Reshaping a nanobody interface against the toxin RelE

A helix-borne glutamate, with tyrosines about one turn away on either side, marked a site on the toxin RelE from Bacillota. Around it lay hydrophobic and charged side chains from the helices, a strand and the N-terminal loop. A nanobody directed at this surface was altered in rounds, each variant being compared with the best design so far, called the reference. All structures and binding effects described here were predicted by computation, and none was measured.

Target sequence: MKKYEIEFYEDKKGQSQIVDWIKELDSNPTKENKSTLKKLYYQMERLEYDGTFIGEPLVKQIEGKIWELRPIPNRVFFATLEDNQLILLHQFRKKSQKTPKREIEQAKRELVDWLERKKG

Starting nanobody: EVQLVESGGGLVQPGGSLRLSCAASGFTFGLNVMSWVRQAPGKGLEWIGRILLAGITEYNPSLKSLVTISRDNSKNTLYLQMNSLRAEDTATYYCARNKKRTSGELDIWGQGTTVTVSS

In silico complex, binder last:
């Protein structure tokens, strides 16, 4: 039985960068795009069963509640929440070994926004 | 508008094969677990199986030798392949959307397509 629930971050306009990214990949099903979606969906399923206990190389803790999911060459930042909830924040393509500070700060802003609007 | 439309039903001889399609619209198909359910005349609903985002399938054990579920996210379409059909497989076949990836609850249903297995 799956223990964790995955939600996708939506901004104040109801838009989700991750959902838009997935739609883009689905609409143009190249070999690379299909491979990316398979990696993402497999890793989401693993998260739903075991959460962050799946460990590296699939997930990496970045800072506090912020983690990164690794459907390479892409990254998806997510956060651990109460009641076995996980929130996927946004995707970016990693071009170097270092995670850009800008992406981490964006993930922090998205988490704060989500907690203030969706959890109350 | 969220919509599921099944097609491909009809009359088939015993031992035959049939592929059903379910066209989805109004939601992000690739992010949803999808199910097939059937209802024989005068009987209750019987869960056939479901397909997860990664393409992993889970089947009713009594039906798993007869059916294969697949999906094509680029076409927003769910499929049910049925083989070696028997008279007892006569039913209305529904596609349905699982409400959550982690639950078996079904929140959106198609109108169904009828399969009749008869000589």
């Amino acid at each position: 039985m799956k223990k964790y629930e995955i939600e996708f971050y939506e901004d104040k306009k109801g838009q989700s960068q991750i959902v838009d990214w997935i739609k883009e990949l689905d609409s143009n099903p190249t070999k690379e795009n299909k491979s990316t979606l398979k990696k993402l969906y497999y890793q989401m399923e693993r998260l739903e069963y075991d959460g962050t206990f799946i460990g590296e190389p699939l997930v990496k803790q970045i800072e506090g509640k912020i983690w990164e999911l690794r459907p390479i060459p892409n990254r998806v930042f997510f956060a651990t929440l109460e009641d076995n909830q996980l929130i996927l924040l946004h995707q970016f393509r990693k071009k170097s070994q270092k995670t850009p500070k800008r992406e981490i700060e964006q993930a922090k802003r998205e988490l704060v926004d989500w907690l203030e609007r969706k959890k109350g | 508008e969220v919509q599921l439309v099944e097609s491909g039903g009809g009359l088939v001889q015993p031992g035959g094969s049939l592929r059903l399609s379910c066209a989805a619209s109004g939601f992000t198909f690739g992010l949803n677990v999808m199910s097939w359910v059937r209802q024989a005349p005068g009987k209750g609903l019987e869960w056939i199986g479901r397909i997860l985002l990664a393409g992993i399938t889970e089947y009713n054990p009594s039906l798993k030798s007869l059916v294969t579920i697949s999906r094509d996210n680029s076409k927003n379409t769910l499929y049910l392949q049925m083989n070696s059909l028997r008279a007892e497989d006569t039913a209305t076949y529904y596609c349905a959307r699982n409400k959550k990836r982690t639950s078996g609850e079904l929140d959106i249903w198609g109108q169904g397509t009828t399969v009749t297995v008869s000589s």

Residues were numbered sequentially along each chain, not by an antibody scheme.

In round 1, Leu52Gly in the nanobody's CDR2 was predicted to be beneficial. The leucine had only grazed target Glu45, and the glycine made similarly marginal contact with target Lys2 and Glu45. The larger changes occurred nearby: binder Leu31 gained packing against target Tyr41 and Met44, and binder Leu53 also reached Met44. In exchange, CDR1 lost its packing on target Val19 and Lys23 and a backbone hydrogen bond to Tyr41. Removing a bulky, little-used side chain may have let the other leucines settle against the helix. This variant became the reference.

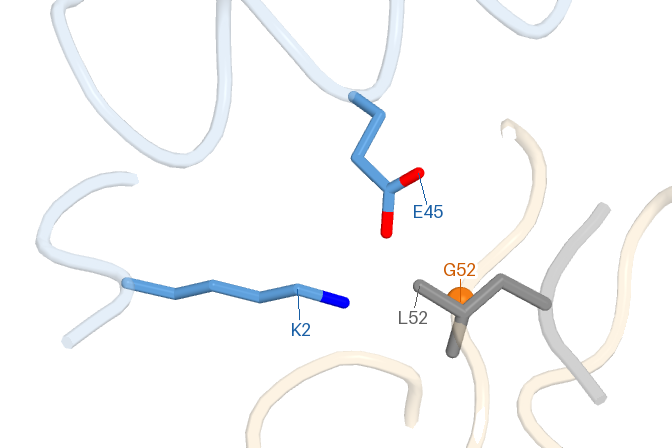
Leu52Gly beside target Lys2 and Glu45, with the old side chain in gray, the new residue in orange and target residues in blue. Here and below, any dashes link polar atoms that lie close in one sampled model; some don't hold up in repeat predictions, and the text doesn't count them.

Round 2 tested Gly55Phe in CDR2, and predicted affinity was far lower. The glycine had lain at the edge of target Glu45, whereas the variant could not be placed reliably on RelE. The loop may have needed glycine's backbone freedom or lacked room for a ring.

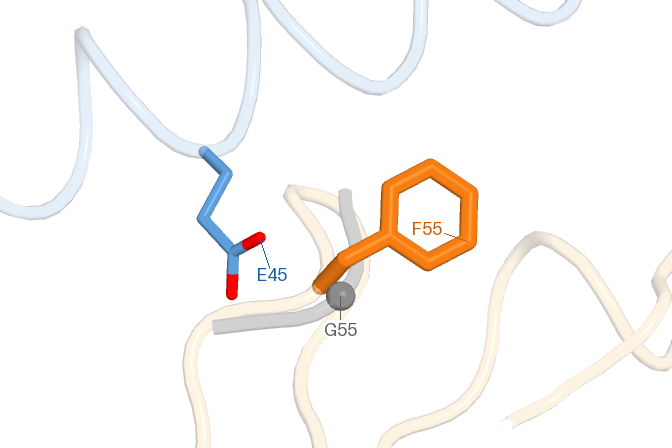
Gly55Phe near target Glu45, with the variant superimposed on the earlier pose.

Ile56Asn, the CDR2 replacement of round 3, was predicted to be deleterious. Isoleucine had rested against target Glu45 and Tyr49, but asparagine only brushed Glu45. The nanobody shifted, regaining the CDR1 contacts given up in round 1 while losing its packing on target Met44 and the backbone hydrogen bond from binder Leu53 to target Glu45. In this setting, the polar side chain apparently supplied nothing to offset the lost packing.

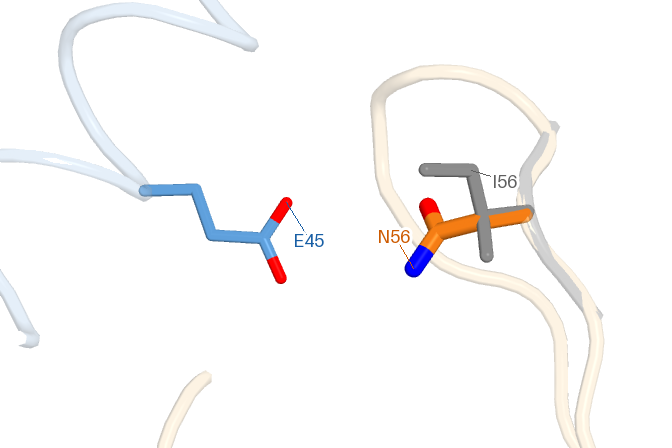
Ile56Asn near target Glu45, with the old binder superimposed on the new pose.

Round 4 introduced Ala54Asn in CDR2, which lowered predicted affinity greatly. Alanine had fitted against target Tyr42 and Glu45, with a backbone hydrogen bond to the glutamate. Asparagine lay against target Tyr41 instead. Binder Leu31 and Leu53 again left target Met44, and CDR1 gained contacts with target Val19, Lys23 and Tyr41. The larger side chain seemed to unseat CDR2 from the helix.

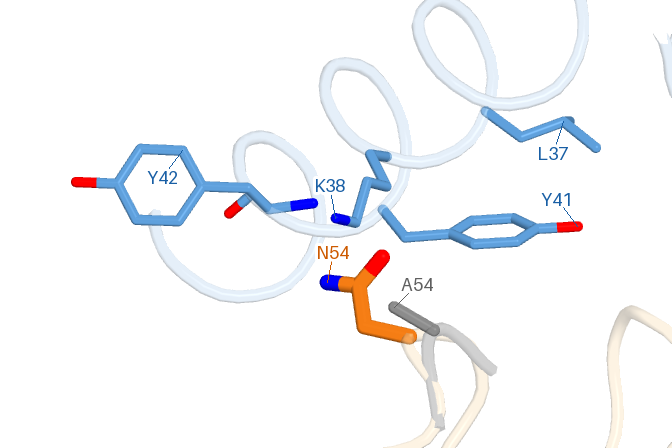
Ala54Asn among target Leu37, Lys38, Tyr41 and Tyr42, with the old binder superimposed on the new pose.

In round 5, Ala54Tyr was predicted to be strongly deleterious. The alanine's close fit against target Tyr42 and Glu45 gave way to an uncertain binding arrangement. A phenol ring may have been hard to accommodate where a methyl group had sat.

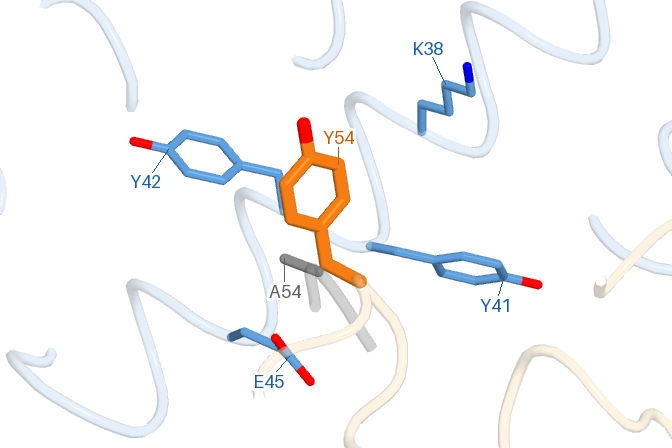
Ala54Tyr with target Lys38, Tyr41, Tyr42 and Glu45.

Round 6 combined Gly30Arg in CDR1 with Leu53Glu in CDR2, and predicted affinity fell sharply. Binder Gly30 had scarcely met target Tyr41, but Leu53 had covered target Tyr41 and Met44. No dependable pose emerged for the variant. Exchanging a hydrophobic contact for a negative charge near target Glu45 was a plausible cost, although it could not be separated from the effect of the arginine.

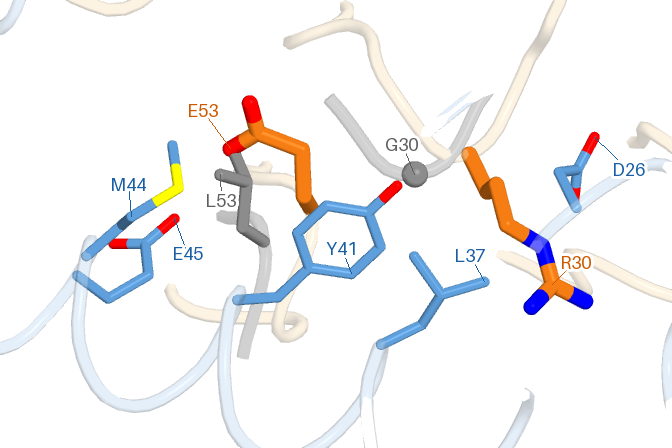
Gly30Arg and Leu53Glu with target Asp26, Leu37, Tyr41, Met44 and Glu45.

Ala54Phe, in round 7, gave much lower predicted affinity. The model offered no trustworthy arrangement to replace the alanine's contacts with target Tyr42 and Glu45. Since phenylalanine lacks tyrosine's hydroxyl, the similar results pointed to bulk as the shared difficulty.

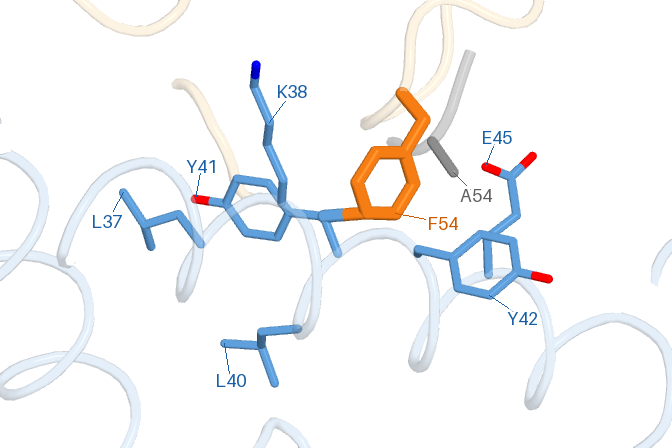
Ala54Phe among target residues including Lys38, Tyr41, Tyr42 and Glu45.

Round 8 made the CDR3 replacement Arg101Leu, which was predicted to be highly deleterious. The arginine had packed against target Glu48 and formed a salt bridge with it, while hydrogen bonding to the backbone of target Ile6. Its own backbone had bonded to target Lys2. The variant's position was unresolved, but leucine has neither the charge nor the hydrogen bond donors of a guanidinium group, which probably accounted for the loss.

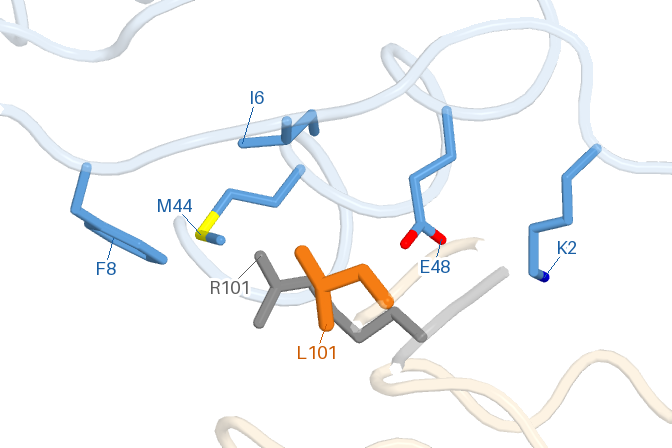
Arg101Leu with target Lys2, Ile6, Phe8, Met44 and Glu48.

With Thr28Ile in CDR1, round 9 yielded higher predicted affinity. Threonine had made only glancing contact with target Ile22, Lys23 and Tyr41. Isoleucine packed against Ile22 and Lys23, although binder Thr102 lost its packing on target Glu5. A lysine has a hydrocarbon stem beneath its charged tip, so these two helix residues probably offered a surface suited to the larger, nonpolar side chain. The new reference carried Leu52Gly and Thr28Ile.

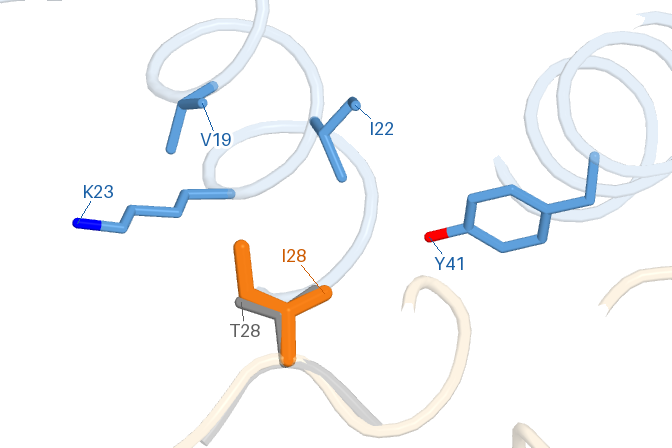
Thr28Ile with target Val19, Ile22, Lys23 and Tyr41.

Round 10 paired Gly30Phe in CDR1 with Gly52Lys in CDR2, a combination predicted to be strongly deleterious. The glycines had only skimmed target Tyr41 and Glu45, respectively, and the variant could not be positioned with confidence. Sparse contact need not mean spare room, though either replacement could have caused the decline.

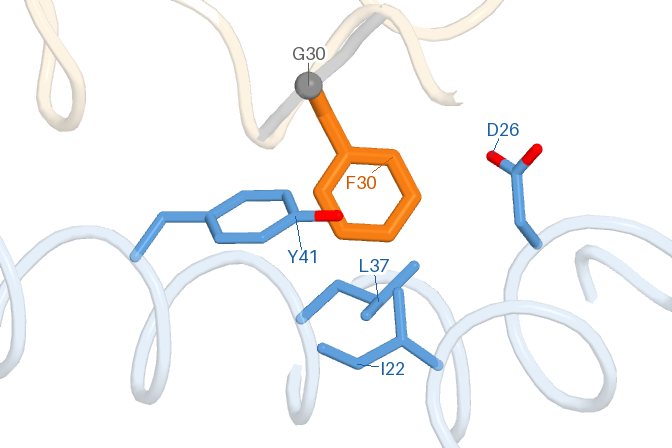
Gly30Phe near target Ile22, Asp26, Leu37 and Tyr41, with the variant superimposed on the earlier pose.

In round 11, Ile56Thr in CDR2 and Lys100Arg in CDR3 were together predicted to be about neutral. Where isoleucine had packed on target Glu45, threonine hydrogen bonded to it through both backbone and side chain, and also leaned on target Tyr49. The arginine lost the salt bridge that lysine had made with target Glu5, while binder Thr102 regained packing there. Gains and losses may have cancelled, and neither replacement was kept.

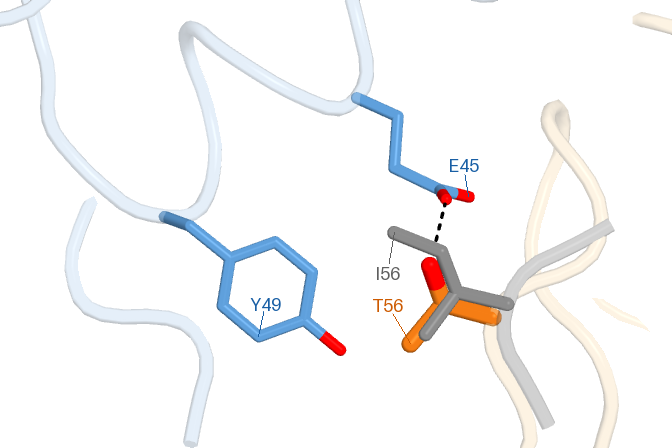
Ile56Thr with target Glu45 and Tyr49.

Gly52Lys in CDR2 and Arg101Met in CDR3 came together in round 12, and predicted affinity was far lower. No reliable complex was obtained. Methionine, though long and flexible, could not reproduce the arginine's salt bridge to target Glu48 or its side-chain bond to target Ile6. Lysine also restored bulk where glycine had hardly touched the target. Both explanations agreed with earlier rounds, but neither was isolated.

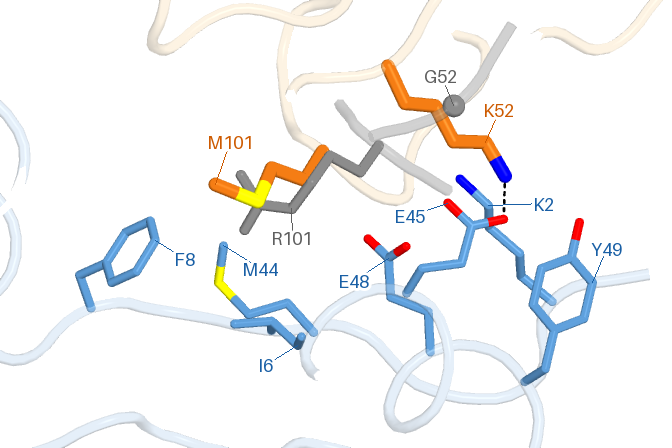
Arg101Met and Gly52Lys with target residues including Lys2, Ile6, Glu45 and Glu48.

Round 13 brought Leu31Met in CDR1, which was predicted to be deleterious. Leucine had nestled among target Phe8, Ile22, Tyr41 and Met44. Methionine preserved this packing except at Met44, suggesting that the branched side chain filled the hydrophobic patch better than a linear one of similar size.

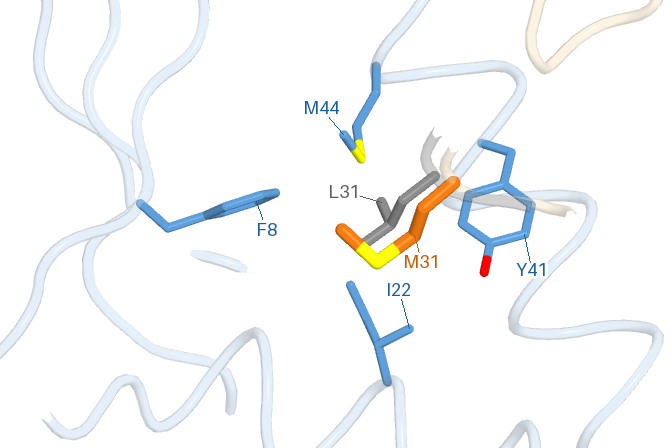
Leu31Met with target Phe8, Ile22, Tyr41 and Met44.

Round 14 repeated Ala54Tyr, now on the reference containing Ile28, and predicted affinity was again much lower. This time the modelled tyrosine kept the alanine's packing on target Tyr42 and Glu45 and its backbone hydrogen bond, and it also reached target Lys38. Binder Thr102 gained packing on target Glu5. These contacts did not explain the result, which nevertheless matched every other enlargement of this alanine.

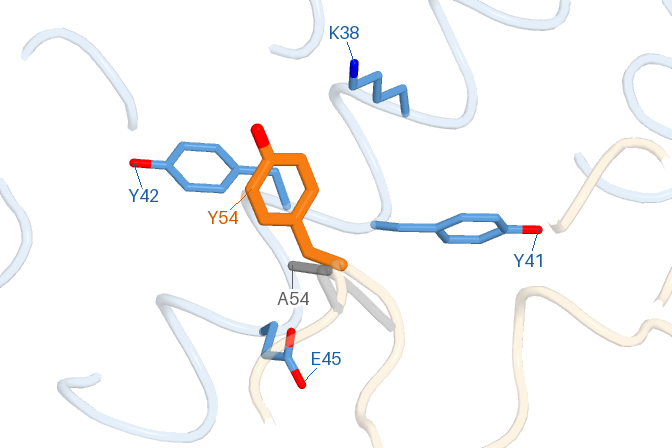
Ala54Tyr beside target Lys38, Tyr41, Tyr42 and Glu45.

In round 15, Val33Asp in CDR1 together with Ile56Asn in CDR2 was predicted to be beneficial. Valine had barely reached target Lys2, whereas aspartate formed a salt bridge with it, despite lying near the like charges of target Glu45 and Glu48. Asparagine retained packing on Glu45 and added a hydrogen bond to it. In CDR3, Lys100 exchanged its salt bridge with target Glu5 for packing. Binder Arg101 gave up its hydrogen bonds to target Lys2 and Ile6, gaining a backbone bond to Glu5 and packing on Ile6.

Ile56Asn alone had lowered predicted affinity in round 3, where its hydrogen bond did not form, so its value appeared to depend on its surroundings. Val33Asp was never tested alone, and the gain could be assigned only to the pair. Both entered the reference.

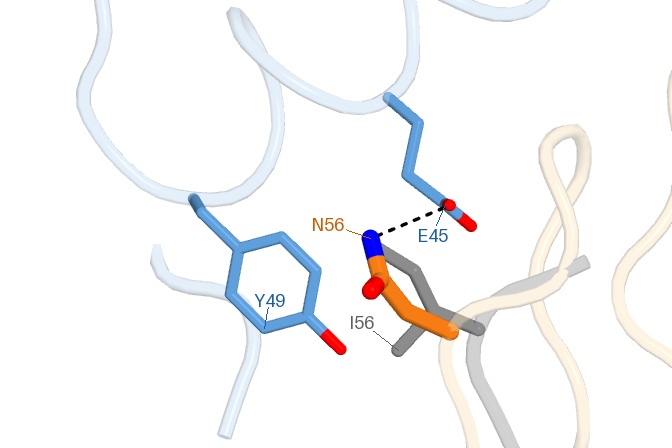
Ile56Asn with target Glu45 and Tyr49.

Round 16 placed Ala54Arg and Asn56Arg in CDR2, and predicted affinity dropped steeply. Both original residues had packed against and hydrogen bonded to target Glu45, while the variant had no well-defined pose. Positive charges might seem suited to a glutamate, but these long side chains probably disturbed the close fit. Their separate effects were unknown.

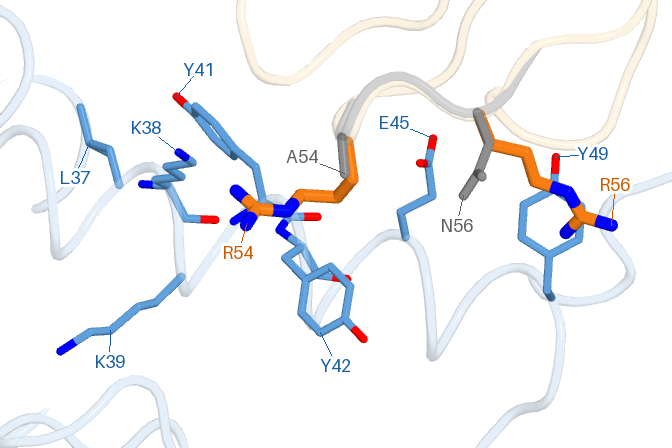
Ala54Arg and Asn56Arg near target residues including Lys38, Tyr42, Glu45 and Tyr49, with the variant superimposed on the earlier pose.

Lys100Tyr, made in CDR3 in round 17, was predicted to be strongly deleterious. Lysine had lain against target Glu5, whereas tyrosine packed on target Phe8. Binder Arg101 gained packing and a salt bridge with target Glu7 but lost its backbone bond to Glu5, and binder Asn56 lost its hydrogen bond to target Glu45. The ring may have drawn the interface into a poorer alignment, even though binder Asp33 no longer sat close to the charge of Glu45.

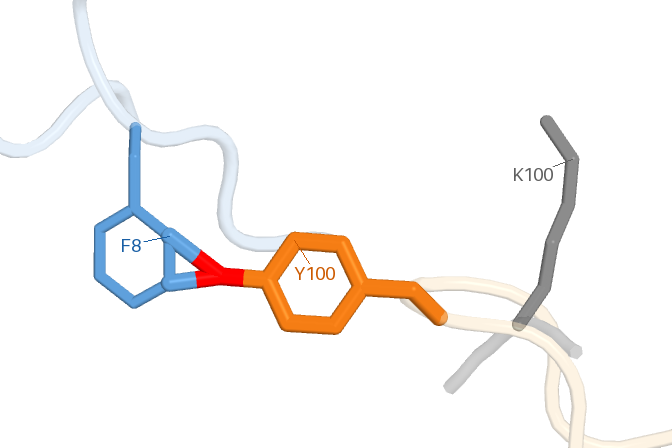
Lys100Tyr near target Phe8, with the old binder superimposed on the new pose.

The best design overall was the reference established in round 15. It carried Thr28Ile, Val33Asp, Leu52Gly and Ile56Asn, its interface was modelled with confidence, and its predicted affinity was far higher than that of the starting nanobody.

Final nanobody: EVQLVESGGGLVQPGGSLRLSCAASGFIFGLNDMSWVRQAPGKGLEWIGRIGLAGNTEYNPSLKSLVTISRDNSKNTLYLQMNSLRAEDTATYYCARNKKRTSGELDIWGQGTTVTVSS

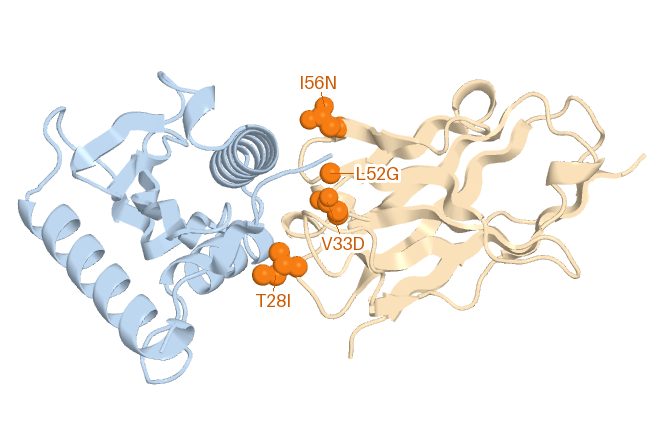
The final complex, with RelE in pale blue, the nanobody in pale orange and the side chains that differ from the start as orange spheres.

The predictions favored a binder that covered the hydrophobic part of this site with branched aliphatic side chains. Binder Ile28 met target Ile22 and Lys23, binder Leu31 filled the patch of target Phe8, Ile22, Tyr41 and Met44, and binder Leu53 shared Tyr41 and Met44. Beside target Tyr42 and Glu45, they favored a compact CDR2, with alanine at 54, glycines at 52 and 55, and the backbone of residues 53 and 54 close enough to hydrogen bond to the glutamate.

On the polar side, the predictions favored arginine at binder position 101, paired with target Glu48, and lysine over tyrosine at 100. Binder Thr102, never varied, lay along target Lys2 through Glu5 and hydrogen bonded to Glu5. Binder Asp33 and Asn56 were favored as a pair, engaging target Lys2 and Glu45 respectively. The changes to avoid were enlarging the small CDR2 residues, replacing binder Arg101 with a nonpolar side chain, and giving up the packing on target Met44.